The target is the catalytic chain of ferredoxin-thioredoxin reductase from Synechocystis sp.: MTSSDTQNNKTLAAMKNFAEQYAKRTDTYFCSDLSVTAVVIEGLARHKEELGSPLCPCRHYEDKEAEVKNTFWNCPCVPMRERKECHCMLFLTPDNDFAGDAQDIPMETLEEVKASMA

The starting binder is an antibody Fv: VH: EVQLVESGGGLVQPGGSLRLSCAASGFKFDIYRMNWVRQAPGKGLEWVGEIRSKKREYTTHYAESVKGRFTISRDDSKNSLYLQMNSLKTEDTAVYYCARESMYGIGGLNDGYTASPWGQGTTVTVSS VL: DIVMTQTPLSLSVTPGQPASISCKSSQSLLDSDGFTYLNWVLQKPGQSPQRLIYEVSNRDSGVPDRFSGSGSGTDFTLKISRVEAEDVGVYYCMQDLSPLTFGQGTKLEIK

Structure prediction before any mutation:
Amino acid sequence: MTSSDTQNNKTLAAMKNFAEQYAKRTDTYFCSDLSVTAVVIEGLARHKEELGSPLCPCRHYEDKEAEVKNTFWNCPCVPMRERKECHCMLFLTPDNDFAGDAQDIPMETLEEVKASMA
Amino acid sequence: EVQLVESGGGLVQPGGSLRLSCAASGFKFDIYRMNWVRQAPGKGLEWVGEIRSKKREYTTHYAESVKGRFTISRDDSKNSLYLQMNSLKTEDTAVYYCARESMYGIGGLNDGYTASPWGQGTTVTVSS
Amino acid sequence: DIVMTQTPLSLSVTPGQPASISCKSSQSLLDSDGFTYLNWVLQKPGQSPQRLIYEVSNRDSGVPDRFSGSGSGTDFTLKISRVEAEDVGVYYCMQDLSPLTFGQGTKLEIK
């Protein structure tokens, strides 16, 4: 394992812990399909590593560094903080058709998704 | 890849019955609302009905033109959607398609979740 | 049910020229989840329908960038910046907020 892989796994674990705590605090749930949740958490971790902040991974940006400084789309983004609107399907209100029952995701699931993307 | 394959179409007399199937693959079928859509020859697309996921207790809704004659069901263990058509009329002649609910938002990361595949459809002909 | 109204119902376009199709819904397609449930579907001659654009302006994979969608609330537009021969077919706007409903279709032909 390279030191880059070790650091990336620490960031992945940190984003997992953030997502789990934020879901519990806001009474939101992960998707019924946890592979959706895993893809998004991996994307947050990747942006955290590359940009220093967990910029939303589900949007196209002209200038990611400018967006990070703007903060609007840094997770938890303004729409999520203000209206519980998560455009990444990470934090779902119970009335969302895709909301599952989980507020936790196994680290093994995240590692499997990361490996399939490498 | 996300795929939907319709089957079970054929020729049937007015007043007859027919059962259509839709085989799904490449996605977690049980979390999605599913629809039937039809297209009469030379006409536009018409919604026939829907069935919700288990989370919504498999609730169904139908277009007025088919209510009472058509029944939608699903078997999540077989990744399959069904349309039972009874008391068929000549105006039910169409190509029938199944369609999956789209999951918006995640498309920038993985297009498989936002995909909206259409199969080839299955043709139902109701004539004497 | 949400009524979808398309204009025009027919277009005849010289290759290389732009085309524009309007779609109006009888009620807002913006939901409390922040998404606007408006899509554009193309059915080429002899083919099954295929989605071009979802959530107002997002092109599906493989859709050329000469296609663009815009609009909000109840008023939506599909534009083709330069029509090509392969663009022939019937274009439908479709909403998937509450039971799927479709516009009447707009037939695009090359003249």

The site combines a helix bearing target Ser35, Val36, Val39 and Val40 with several loops, which supply nonpolar side chains such as Met89 and Phe98 and an acidic stretch around Asp97. VH CDR-H3 covers much of the nonpolar surface, while CDR-H2 faces the acidic stretch.

Binder residues are marked VH or VL and numbered sequentially along each chain. All structures and binding changes here are computed predictions, not measurements. Each variant is built on and compared with the current lead, the best design so far.

Q: Is the VH Tyr113Phe variant predicted to bind the target more strongly?

A: No, it appears comparable, so the starting design remains the current lead. Removing the hydroxyl costs a hydrogen bond to target Ser35, but the ring still rests against target Val36. That suggests the hydrogen bond contributes little.

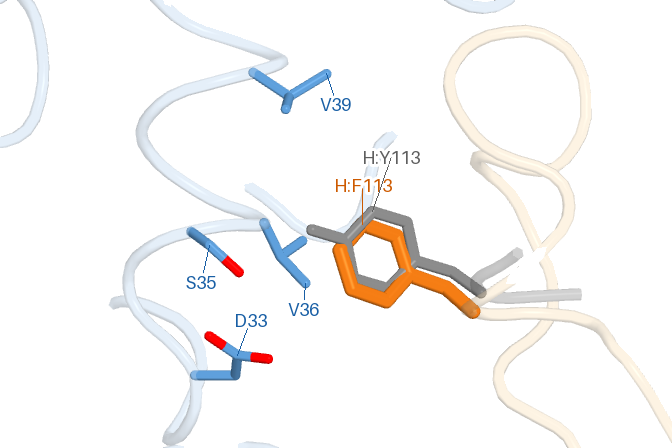
VH Tyr113Phe beside target Asp33, Ser35, Val36 and Val39, with the old side chain in gray, the new one in orange and target residues in blue. Dashes in these pictures mark polar contacts in a single prediction; a bond that most other predictions lack is treated as absent in the text.

Q: Is VH Arg52Leu likely to make the binder stickier toward the target?

A: No, it is predicted to be less sticky and is dropped. This CDR-H2 arginine forms a salt bridge with target Asp97. Leucine, shorter and uncharged, finds no lasting partner, so the lost charge pair is the likely cause.

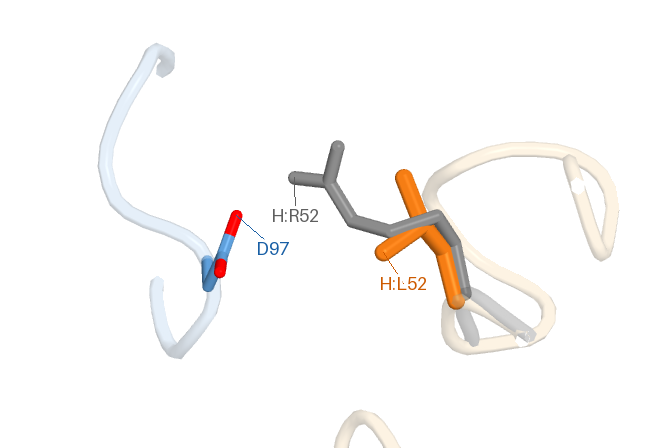
VH Arg52Leu with target Asp97.

Q: Do VH Ser53Thr and Gly112Glu strengthen or weaken the complex?

A: They weaken the modelled complex, and neither is kept. Neither position holds a contact with the target before or after. Elsewhere, VH Ile31 leaves target Phe98 and VH Ile106 leaves target Val40, while VH Arg56 gains contacts. These mixed shifts do not clearly explain the result.

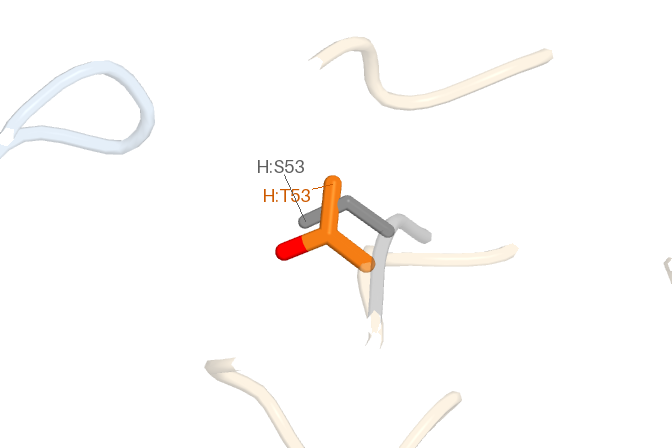
VH Ser53Thr, with no target residue near enough to show.

Q: What happens to binding if we go with VH Lys28Leu, VH Ser53Thr and VL Asp31Gly?

A: Predicted binding gets slightly weaker, so the current lead stands. VH Leu28 lies against target Asp33 as the lysine does, and the other two positions stay off the target. Hydrogen bonds from VH Lys55 and Arg56 to the target backbone are reshuffled, and VH Ile31 loses target Phe98. No single substitution can be blamed.

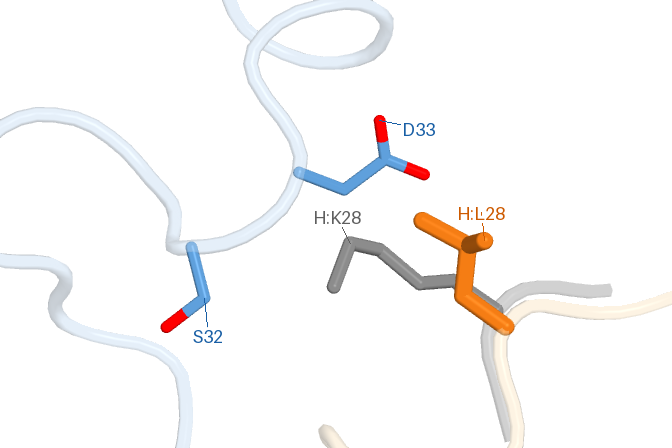
VH Lys28Leu near target Ser32 and Asp33.

Q: If the current lead acquires VH Tyr104Trp, Gly108Val and Leu109Val, which way would binding move?

A: Downward, by prediction, and the variant is set aside. VH Val108 reaches target Cys58, Arg59 and His60, where glycine only grazes Cys58. The shorter VH Val109 keeps target Val39, Pro57 and Cys58 but gives up Val40, and VH Trp104, like the tyrosine, has no stable contact. Poorer coverage of the helix may outweigh the added contacts, though the three effects cannot be separated.

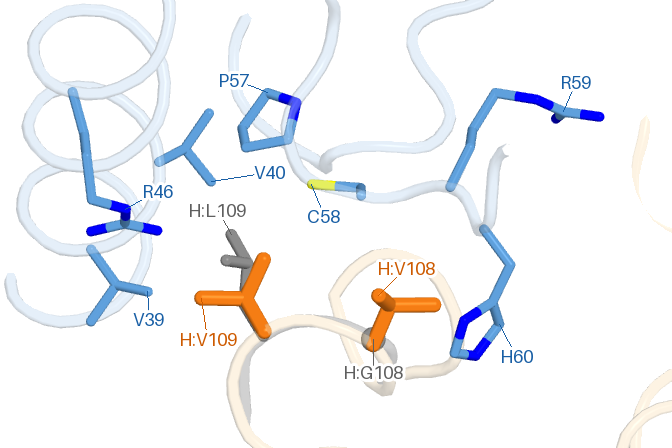
VH Leu109Val and Gly108Val among target Val39, Val40, Pro57, Cys58, Arg59 and His60.

Q: Is the variant with VH Gly108Lys and Tyr113Phe predicted to bind more strongly?

A: Yes, slightly, and it becomes the current lead. VH Lys108 turns a glancing touch on target Cys58 into a steady one. VH Phe113 loses the hydrogen bond to target Ser35 but sits against both Ser35 and Val36, and VH Met103 picks up target Cys31. Since Tyr113Phe alone appears neutral, the lysine probably supplies the gain, by itself or together with the phenylalanine.

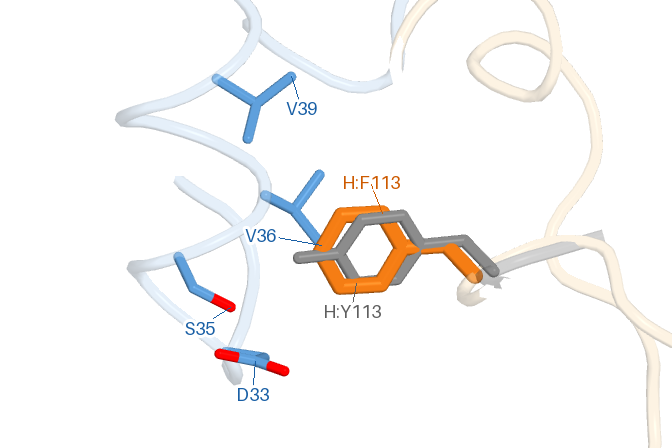
VH Tyr113Phe with target Asp33, Ser35, Val36 and Val39.

Q: Are VH Glu101Gly, VH Leu109Ile and VL Gly34Glu likely to make the binder stickier?

A: No, it is expected to be far less sticky, and none is retained. Glycine at VH 101 removes a negative charge near target Asp97, but also the side chain that leans on target Phe98. VL Glu34 introduces a new like-charge pairing, with target Glu85. VH Ile109 keeps the leucine's partners, so the lost packing and new repulsion are the likelier causes.

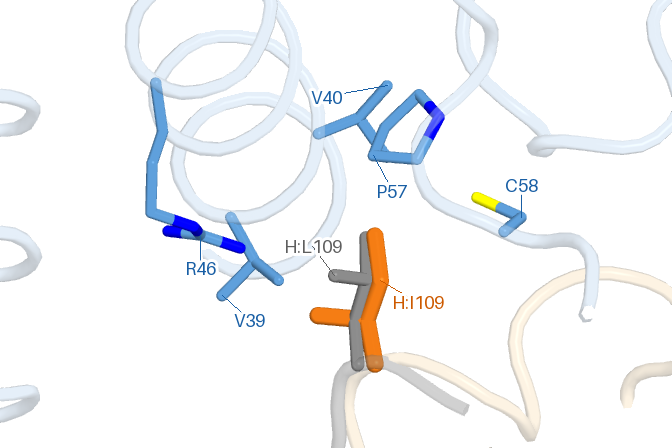
VH Leu109Ile near target Val39, Val40, Arg46, Pro57 and Cys58.

Q: Do VH Tyr104Pro, VH Asn110Asp and VL Leu30Asp strengthen or weaken the complex?

A: They strengthen the predicted complex, and all three join the current lead. Where the tyrosine only skims target Met89, VH Pro104 nestles against Met89 and Phe98. Its compact ring may suit this nonpolar patch and stiffen CDR-H3. VH Asp110 just brushes target Val39, and VL Asp30 stays out of contact.

Elsewhere, VL Phe35 gains target Met89, while VH Arg33 loses a salt bridge to target Asp97. The proline is the most direct explanation, but it is not tested alone.

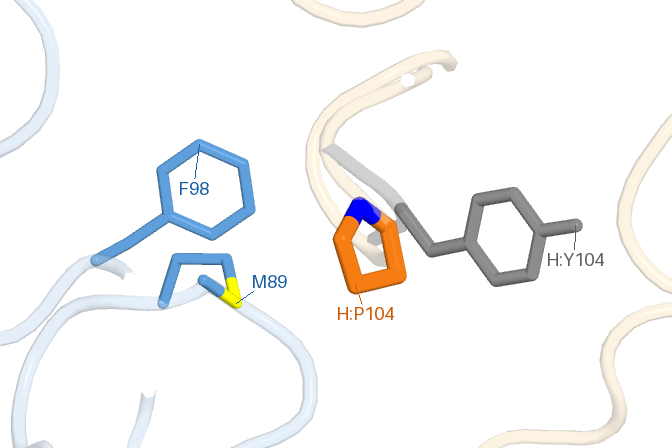
VH Tyr104Pro with target Met89 and Phe98.

Q: What happens to binding if we go with VH Arg33Lys?

A: Very little: computed binding is roughly unchanged, and the arginine stays. In this background neither side chain holds on to the target, and the positive charge is preserved, which may be why the swap is tolerated.

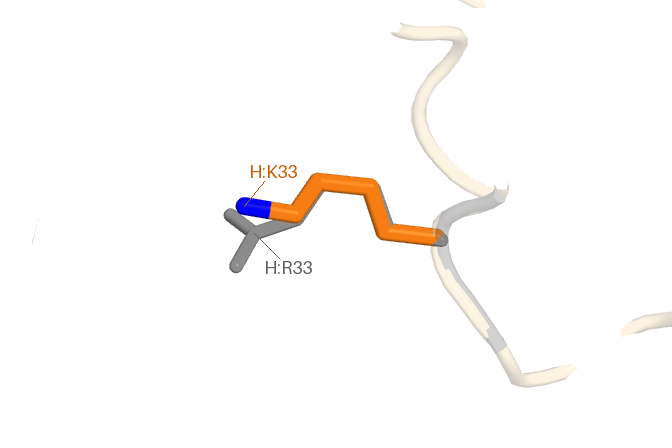
VH Arg33Lys, with no target residue close enough to draw.

Q: If the current lead acquires VH Leu109Ile, Asp110Leu and Phe113Tyr, which way would binding move?

A: Probably nowhere: the prediction stays flat, and the current lead is unchanged. VH Ile109 touches the same residues as leucine, and VH Leu110 settles against target Val39. VH Tyr113 keeps target Val36 and trades Ser35 for a hydrogen bond to Asp33. Extra contacts do not necessarily improve a design.

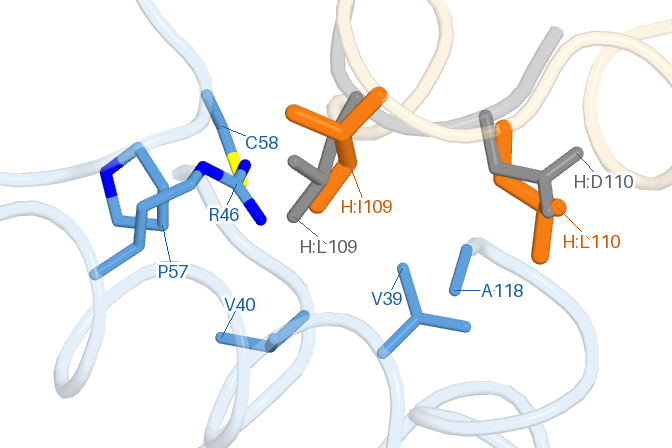
VH Leu109Ile and Asp110Leu near target Val39, Val40, Pro57 and Cys58.

Q: Is the variant with VH Pro104Arg and Leu109Ile predicted to bind more strongly?

A: No, it is predicted to bind more weakly and is discarded. The proline's fit against target Met89 and Phe98 gives way to a faint touch on Met89, and VL Phe35 loses that methionine too. VH Ile109 again preserves its contacts. Suspicion therefore falls on the long, charged arginine facing a nonpolar patch.

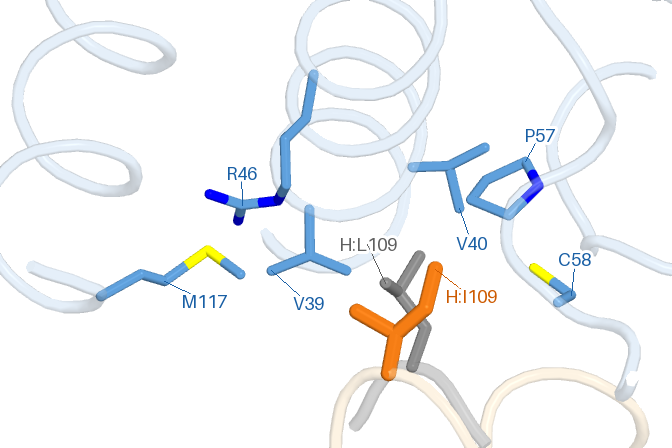
VH Leu109Ile with target Val39, Val40, Pro57 and Cys58.

Q: Is VL Asp31Lys likely to make the binder stickier?

A: Yes, slightly stickier in the model, and it enters the current lead. Neither side chain engages the target directly, and the only contact gained is between VH Ile106 and target Val36. Reversing the charge might suit an acidic target surface at a distance, but the contacts do not establish this.

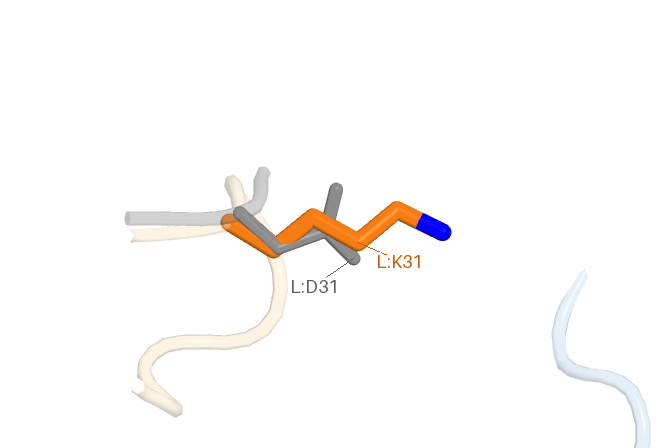
VL Asp31Lys, with no target residue within drawing range.

Q: Do VH Ile31Ser and Arg56Lys strengthen or weaken the complex?

A: They greatly weaken the modelled complex, and both are dropped. VH Arg56 forms a salt bridge with target Asp97 and a hydrogen bond to the backbone of target Asp95. Lysine has the charge but lacks the broad guanidinium group, and merely lies against Asp97.

VH Ser31 gains hydrogen bonds to target Ser32 but abandons target Phe98, as does VH Tyr32. New polar contacts, including a salt bridge from VH Arg33 to target Asp97, apparently cannot compensate. Either substitution, or both, could be responsible.

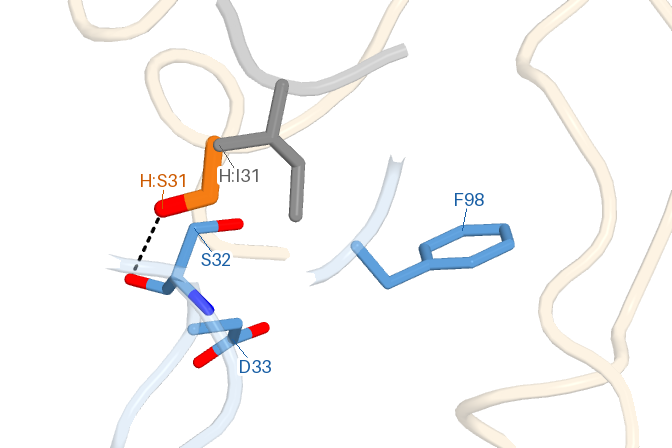
VH Ile31Ser near target Ser32, Asp33 and Phe98.

Q: What happens to binding if we go with VH Glu101Arg?

A: Predicted binding gets weaker, so the glutamate stays. Arginine replaces a like-charge pairing with a salt bridge to target Asp97 and still touches target Phe98. However, VH Arg52 loses its own bridge to that aspartate, VH Lys55 slips off it, and VH Ile31 leaves target Phe98. The new arginine seems to displace existing partners in an already crowded, positive cluster.

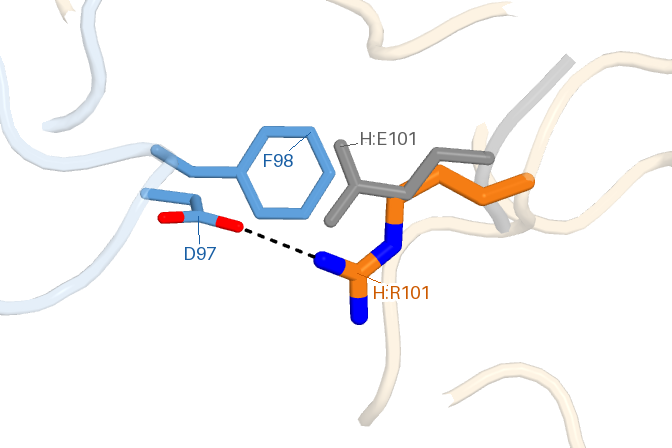
VH Glu101Arg with target Asp97 and Phe98.

The best design overall carries VH Tyr104Pro, Gly108Lys, Asn110Asp and Tyr113Phe, plus VL Leu30Asp and Asp31Lys. It is predicted to bind far more strongly than the start, and its interface is modelled with confidence.

Its sequence is: VH: EVQLVESGGGLVQPGGSLRLSCAASGFKFDIYRMNWVRQAPGKGLEWVGEIRSKKREYTTHYAESVKGRFTISRDDSKNSLYLQMNSLKTEDTAVYYCARESMPGIGKLDDGFTASPWGQGTTVTVSS VL: DIVMTQTPLSLSVTPGQPASISCKSSQSLDKSDGFTYLNWVLQKPGQSPQRLIYEVSNRDSGVPDRFSGSGSGTDFTLKISRVEAEDVGVYYCMQDLSPLTFGQGTKLEIK

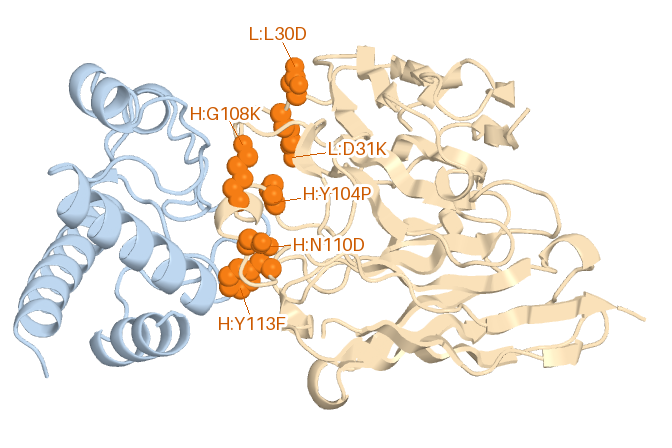
The whole final complex, with the target in pale blue, the binder in pale orange and side chains that differ from the start as orange spheres.

What does this target want from a binder? Around target Asp97, the predictions favor arginine at VH 52 and probably VH 56, with VH Lys55 hydrogen bonding to the nearby backbone. They prefer glutamate to arginine at VH 101, despite the like charge.

Across target Met89 and Phe98, they favor nonpolar cover from VH Ile31, Tyr32, Met103 and a compact Pro104, helped by VL Phe35. Along the helix and around target Cys58, the favored set is VH Ile106, lysine at VH 108, a leucine-sized side chain at VH 109 and an aromatic ring at VH 113, whose hydroxyl appears optional. Lysine at VL 31 adds a slight predicted benefit.

The predictions argue against removing or crowding the partners of target Asp97. More tentatively, because these changes come in combinations, they also disfavor uncovering target Phe98, putting arginine at VH 104, shortening VH 109 and placing an acid beside target Glu85.